# Mutating a minibinder against bacterial L-lactate dehydrogenase

The binder covers a largely helical surface of bacterial L-lactate dehydrogenase, where leucines and tyrosines lie among asparagines, a threonine and charged side chains. It has 65 residues and meets this surface mainly with its first two helices.

The target sequence is: MSDKSQINKVTVIGAGFVGSTTAYTLMLSGLISEIVLIDVNKDKADGEVMDLNHGMPFVRPVRIYSGEYKDCEQSDIVIITAGASQKPGETRIDLVQKNTAIFKSIIREVVKYNKDCILLIVTNPVDILTYVTYKLSGFPKNKVIGSGTVLDTARFRYLIGEHVQLDPRNIHAYIIGEHGDTEVPTWSLTNIAGIPMDSYCSDCNKCENNLSKLEIYTNVKNSAYEIIKRKGATYYAVALAARRIVEAIVRDENSILTVSSLLEGQYGLSDLCLSLPSVVNRNGVLRIVDVPIDNHEVEMLKKSGSALKEVINTLNL

The starting binder is: MSEEEIYERIYDYFQYFYLLNGGKMSEEEARRVLEILKRIFSRTYGEIDEEVLERMYKEFLERLR

Predicted starting complex, target first:
Amino acid sequence: MSDKSQINKVTVIGAGFVGSTTAYTLMLSGLISEIVLIDVNKDKADGEVMDLNHGMPFVRPVRIYSGEYKDCEQSDIVIITAGASQKPGETRIDLVQKNTAIFKSIIREVVKYNKDCILLIVTNPVDILTYVTYKLSGFPKNKVIGSGTVLDTARFRYLIGEHVQLDPRNIHAYIIGEHGDTEVPTWSLTNIAGIPMDSYCSDCNKCENNLSKLEIYTNVKNSAYEIIKRKGATYYAVALAARRIVEAIVRDENSILTVSSLLEGQYGLSDLCLSLPSVVNRNGVLRIVDVPIDNHEVEMLKKSGSALKEVINTLNL
Amino acid sequence: MSEEEIYERIYDYFQYFYLLNGGKMSEEEARRVLEILKRIFSRTYGEIDEEVLERMYKEFLERLR
Repeated sequence: MSDKSQINKVTVIGAGFVGSTTAYTLMLSGLISEIVLIDVNKDKADGEVMDLNHGMPFVRPVRIYSGEYKDCEQSDIVIITAGASQKPGETRIDLVQKNTAIFKSIIREVVKYNKDCILLIVTNPVDILTYVTYKLSGFPKNKVIGSGTVLDTARFRYLIGEHVQLDPRNIHAYIIGEHGDTEVPTWSLTNIAGIPMDSYCSDCNKCENNLSKLEIYTNVKNSAYEIIKRKGATYYAVALAARRIVEAIVRDENSILTVSSLLEGQYGLSDLCLSLPSVVNRNGVLRIVDVPIDNHEVEMLKKSGSALKEVINTLNL
Repeated sequence: MSEEEIYERIYDYFQYFYLLNGGKMSEEEARRVLEILKRIFSRTYGEIDEEVLERMYKEFLERLR
């Protein structure tokens, strides 16, 4: 049990909405025995931990405490949710530069105390910050994972399920590429009970084929903006996405998830991170799955990669 | 989000549908795309003028030449 083949300890860096909700989701999961919550605002982390511990009698026991970077020692997974949010009027480049500086500090501290964990990046822009983390940590590529489009894929499946009136767990579909405006819905891979989406929908009176695809895709991409307009932040579904990734690692599942990881030639793209269907197990990303997508989707993915590469080229790493 | 950024997104969605649809878009399909985009974006950005959307569609067609 103590031979490091068992995953027992997770550190969550950042006690904002996403980080605290992630810690809560992990607490409920029964997956792990120890959670460390770290925030530069120690008082905030202490309050969150007190609140969580008051619920402990209702769940399987887990040791939850606020800590410092030294407490990352022996964590099997370190989840990074800390960073600045994009402010009104602030460009994406401004946010990238700000969060890159924050990550330089975080990664320096983490690797001081732990060189063996899996690093899971949730902070946006997640694909860029996953790449930044890979370059700064010195970790092998399989141990640096971004949440990527795991949430986007879930939204896609949910919205298709709503359209076809099925439980979304019956929808096989992926969003790939950048977690952002250039993300790619892979309609050519989308199926229900092995039936391609176009064939399934030809029997449905409500389906308008490409108009329905446009509507679903537009809703996927607009969801976060609408949620933020209504309630100020998103955090429930992203916490469940992070938990899903942690679960795949802890249980050694070999599950396929659209996490962000380093590309080394896929679709002609190298030295950047973005999401493709990837096998995830206790060693992180085992491999990226080579999926047969249509030419239109390949071109969208290359455009997504080019956008990310442009941002990476502005970084001083 | 600035008005210009919203308009750039509208162009991107017209282009997406056009390519998804095999490089074509009938007038009826364009009207349906406009209806979809208006409905969805109004939930986030407030009411979007249909005349502005129609102008964006026509400008998209000119960019395709």

Every structure and binding outcome here comes from computation, and none from measurement. Each variant is compared with the parent, meaning the best design so far.

1. Is a colleague right to think that R9Q weakens binding? No, predicted binding is comparable. In the binder's first helix, Arg9 forms a salt bridge with target Asp181 and both rests against and hydrogen-bonds to target Tyr225. Glutamine keeps only a hydrogen bond to Asp181, which suggests that a neutral polar contact can suffice here. The parent keeps Arg9.

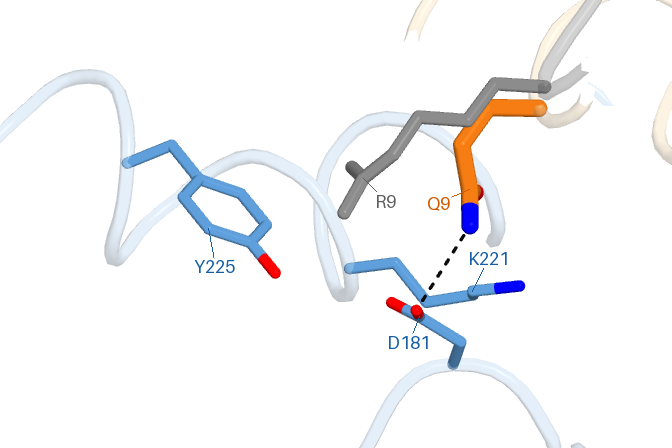
R9Q is shown with the old side chain in gray, the new one in orange, and target Asp181, Lys221 and Tyr225 in blue. Here and below, any dashes link polar atoms that lie close in one sampled model; the description keeps to bonds found in a majority of the models.

2. Does I40Q improve binding? No, the prediction is a regression. Ile40, in the binder's second helix, lies against target Glu215, Thr218, Asn219 and Asn222, whereas glutamine retains only Thr218. Binder Phe41 also loses its packing, and binder Thr44 its hydrogen bond to Asn222. Although this patch is polar, a branched hydrocarbon seems to seat the helix better than a flexible amide. Ile40 stays.

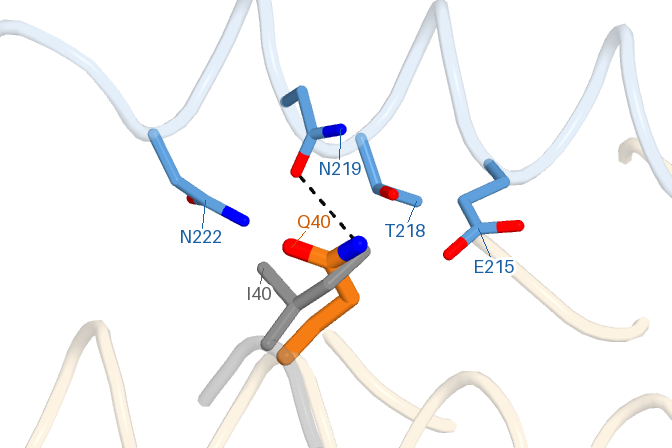
I40Q is shown beside target Glu215, Thr218, Asn219 and Asn222.

3. Should we prioritize F17L/F41M when choosing binders to make? No, predicted binding falls steeply. In the parent, Phe17 in the first helix covers target Asn210, Leu211 and Leu214, while Phe41 in the second meets target Thr218 and Asn222. The variant cannot be placed reliably on the target, so its contacts are unknown. Both replacements are hydrophobic, hinting that ring shape or size matters, but we cannot tell at which position. Both phenylalanines remain.

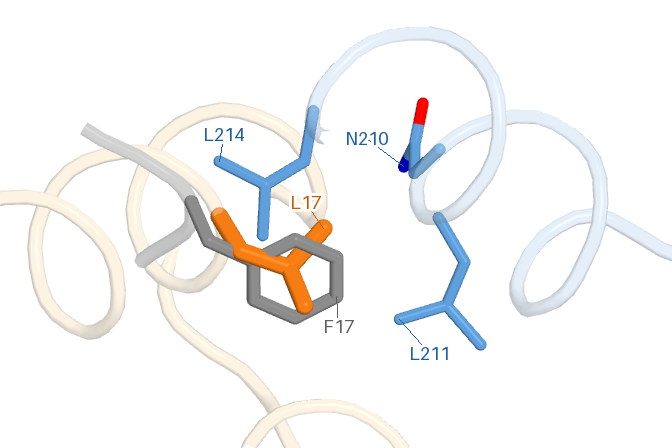
F17L is shown with target Asn210, Leu211 and Leu214.

4. Would L20A/I40R leave binding unaffected? No, it is expected to drop sharply. Binder Leu20, in the first helix, touches target Asn210 and Lys213 and makes a backbone hydrogen bond to Asn210. Alanine shortens that side chain, while arginine puts a long, charged group where Ile40 fits against the target helix. Either could be costly, but no dependable bound arrangement emerges to examine. Neither mutation is kept.

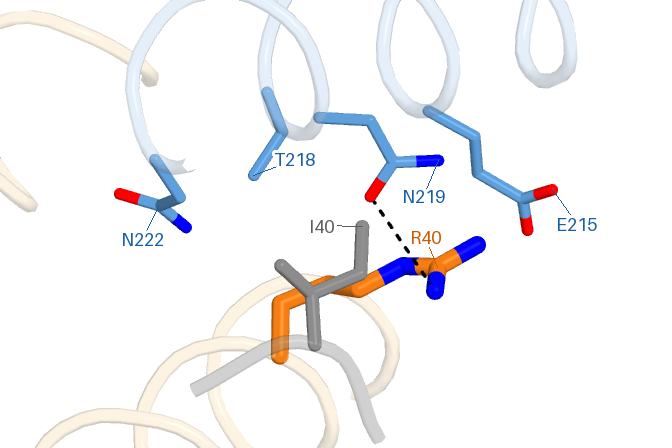
I40R is shown among target Glu215, Thr218, Asn219 and Asn222.

5. Is binding lost with V33F? Yes, modelled binding declines greatly. Val33 in the binder's second helix touches target Leu214, and so does phenylalanine, so the contacts do not explain the loss. The larger ring may simply have too little room. The parent retains valine.

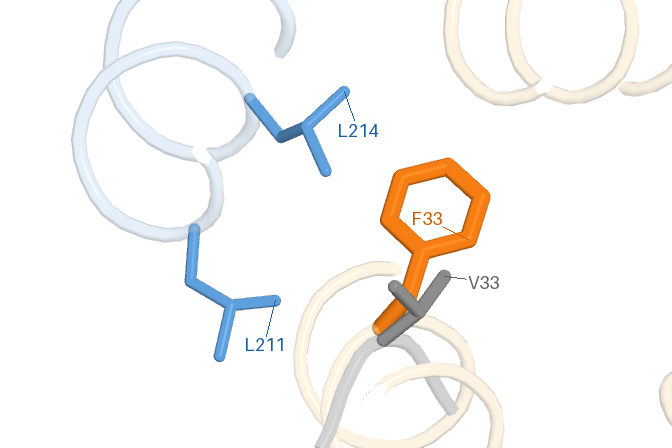
V33F is shown next to target Leu211 and Leu214.

6. Were the binder to carry T44A, how would it fare? It is predicted to bind better than the parent. Alanine, in the second helix, gives up threonine's hydrogen bond to target Asn222 but still lies against target Tyr225 and Glu226. Binder Tyr13 and Tyr45 now hydrogen-bond to Asn222, although Ile40 and Phe41 lose some packing. The smaller side chain may let its neighbours settle more favorably. T44A is carried forward.

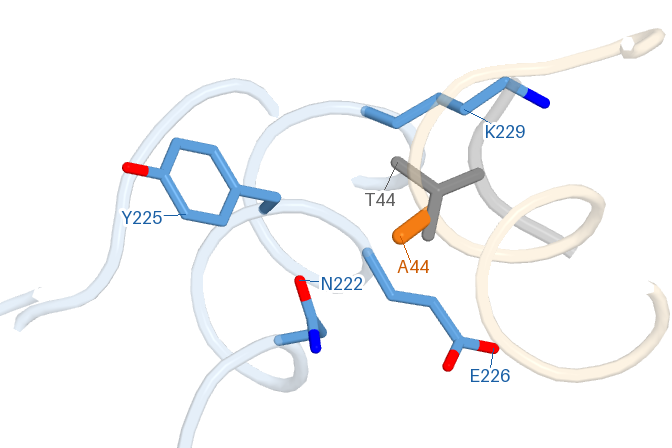
T44A is shown with target Asn222, Tyr225, Glu226 and Lys229.

7. Does Y45R bind more poorly than the parent, as a colleague suspects? Yes, the prediction agrees. Like tyrosine at this second-helix position, arginine hydrogen-bonds to target Asn222 and touches target Tyr225, but it no longer packs against Asn222. Binder Ala44 also loses Tyr225, while binder Arg43 gains a backbone hydrogen bond to target Lys229. The lost packing apparently outweighs that gain, and the mutation is dropped.

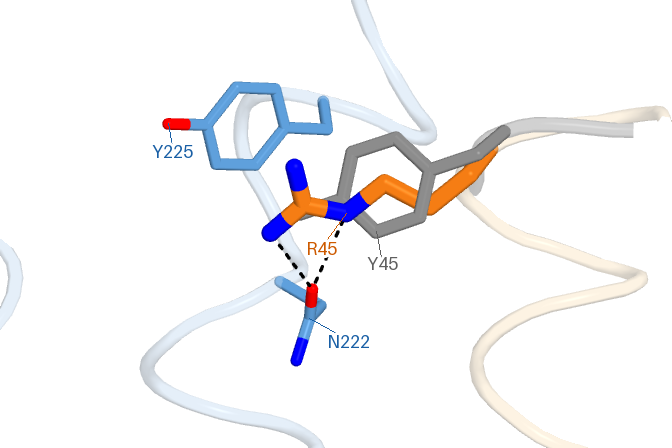
Y45R is shown beside target Asn222 and Tyr225.

8. Does Y45F represent an improvement? Yes, computed binding improves. Without the hydroxyl, the ring lets go of target Asn222 but stays against target Tyr225. Binder Met1 now reaches Tyr225 and binder Leu37 meets target Leu214 and Thr218, while binder Tyr16 loses Leu214. Taken with the arginine result, this suggests that position 45 benefits more from a nonpolar ring than from a hydrogen bond. Y45F joins the parent.

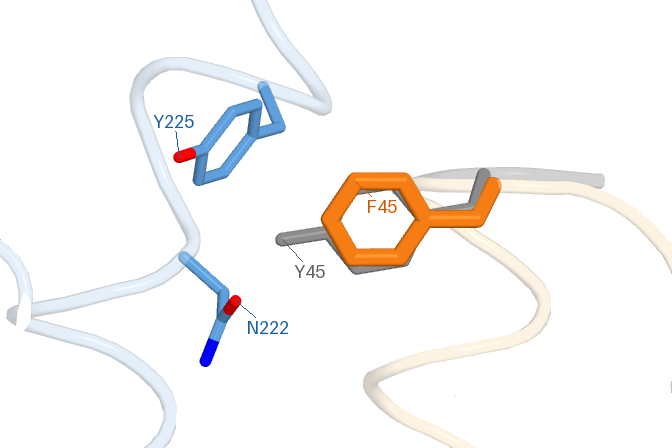
Y45F is shown beside target Asn222 and Tyr225.

9. Should Y13D/V33A be a priority to make? Yes, predicted binding rises. In the binder's first helix, Tyr13 spreads over target Leu214, Tyr217, Thr218 and Lys221 and hydrogen-bonds to Asn222. Aspartate trades all this for a hydrogen bond to Thr218 and a salt bridge with Lys221. Binder Ala33 only grazes target Leu211 and Leu214, while binder Arg9 gains packing against target Asp181 and a hydrogen bond to Asn222. The new charge pair is a plausible contributor, but the mutations arrive together and neither can claim the credit. Both are kept.

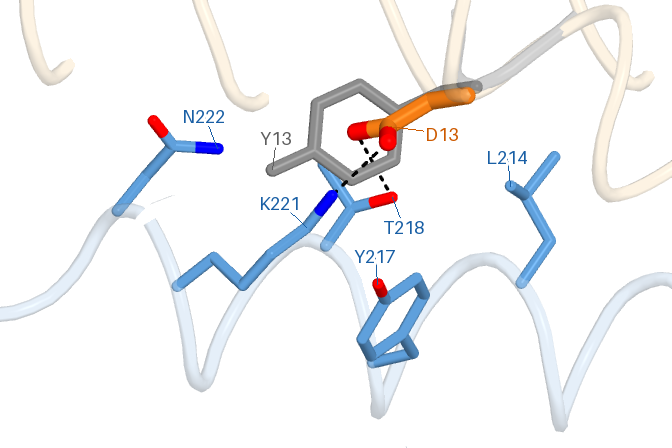
Y13D is shown among target Leu214, Tyr217, Thr218, Lys221 and Asn222.

10. Is it true that E29Q leaves binding unaffected? Yes, the prediction is essentially unchanged. Glutamate and glutamine at this second-helix position both merely brush target Leu211, so the charge appears to matter little. Binder Tyr16 loses contact with target His296 at no evident cost. The parent stays as it is.

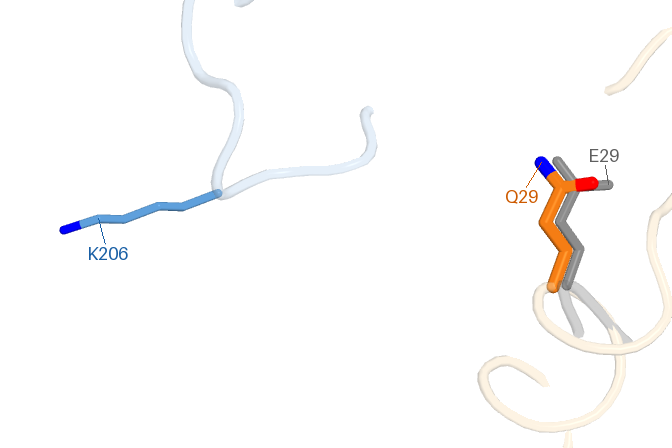
E29Q is shown with target Lys206.

11. Is binding lost with Y7M/E54D? No, it is predicted to be preserved. Binder positions 7 and 54, in the first and third helices, make no lasting contact with the target before or after mutation, which probably explains their tolerance. Neither change is adopted.

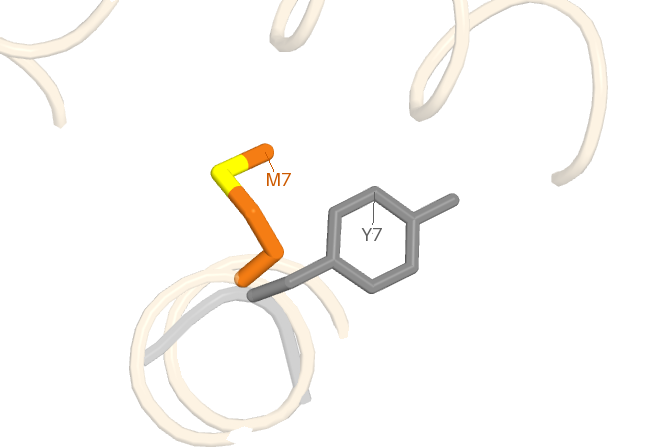
Y7M is shown with no target residue near enough to draw.

12. How would a binder carrying L19P/R32Y fare? It is expected to bind far worse than the parent. Binder residue 19 still touches target His296, and residue 32 still touches target Leu211. However, binder Asn21 loses its hydrogen bond to target Asn210, and binder Arg9 its packing against target Asp181. Proline lacks a backbone amide hydrogen and may distort the first helix, though the tyrosine in the second could share the blame. Both are discarded.

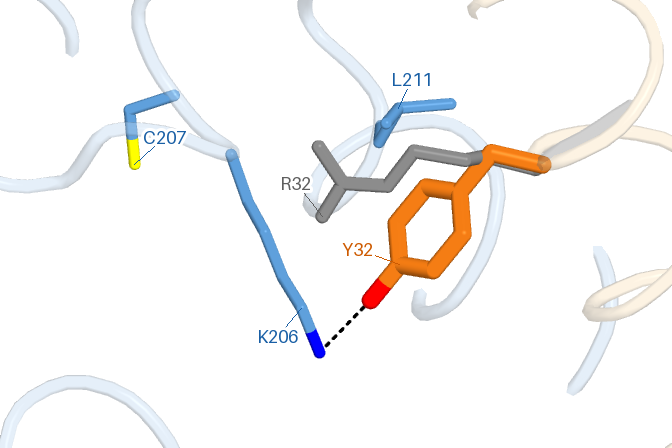
R32Y is shown near target Lys206, Cys207 and Leu211.

13. A colleague expects A44R to weaken binding; is that so? Yes, the predicted loss is large. Where alanine rests against target Tyr225 and Glu226, arginine keeps Tyr225, hydrogen-bonds to Asn222 and forms a salt bridge with Asp181. Yet binder Met1 and Phe45 lose Tyr225, and binder Arg9 loses its bond to Asn222. Arginine seems to win its contacts by displacing its neighbours, consistent with alanine also outperforming the larger threonine. Ala44 stays.

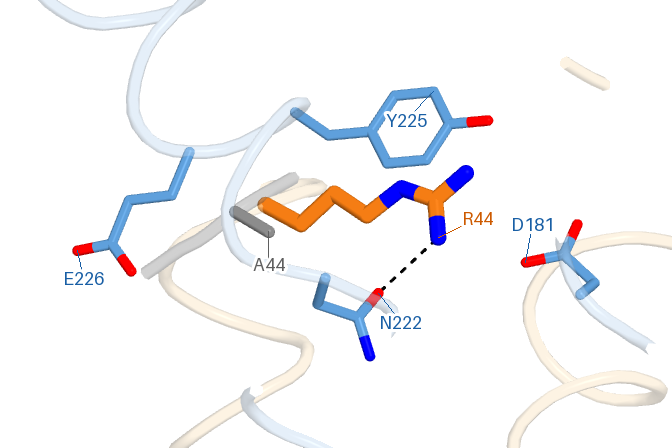
A44R is shown with target Asp181, Asn222, Tyr225 and Glu226.

14. Does L19A improve binding? No, modelled binding is neither better nor worse. Binder Leu19 leans on target His296, which alanine scarcely reaches, so this contact appears dispensable. That makes the loss of leucine alone an unlikely explanation for the L19P/R32Y result. The parent is unchanged.

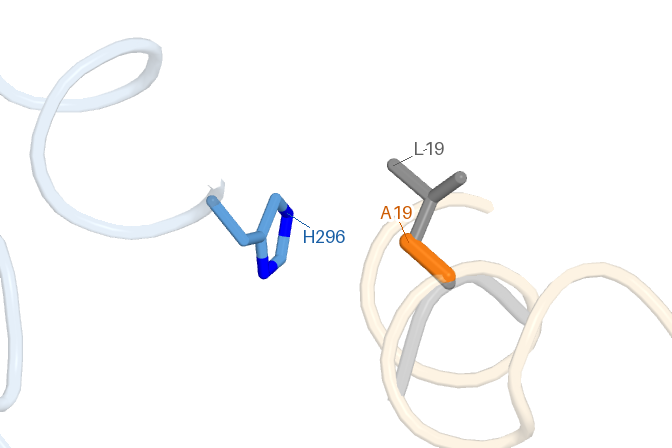
L19A is shown beside target His296.

The best design overall carries Y13D/V33A/T44A/Y45F. It is predicted to bind far better than the starting binder, with a confidently modelled interface.

Its sequence is: MSEEEIYERIYDDFQYFYLLNGGKMSEEEARRALEILKRIFSRAFGEIDEEVLERMYKEFLERLR

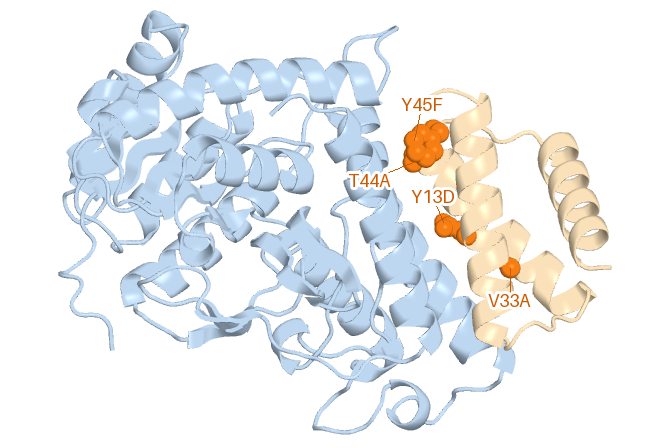
The final complex is shown with the target in pale blue, the binder in pale orange and the side chains that differ from the start as orange spheres.

What, then, does this target want from a binder? The predictions favor hydrophobic packing along the target helix from Asn210 to Glu226, supplied by binder Phe17, Leu20, Ile36, Leu37, Ile40 and Phe41, with a small alanine at 44 and a nonpolar ring at 45 against target Tyr225. Complementary charges surround this packing: binder Arg9, Asp13, Arg39 and Arg43 pair with target Asp181, Lys221, Glu215 and Glu226, respectively. Glutamine also serves at 9 in the starting design, and aspartate at 13 is supported only together with alanine at 33.

The predictions disfavor bulk at binder positions 33 and 44, glutamine at 40 and arginine at 45. Paired mutations also argue, less specifically, against replacing both Phe17 and Phe41 or putting proline in the first helix. Above all, they favor side chains that fit with their neighbours, since an added hydrogen bond or salt bridge may cost more than it brings.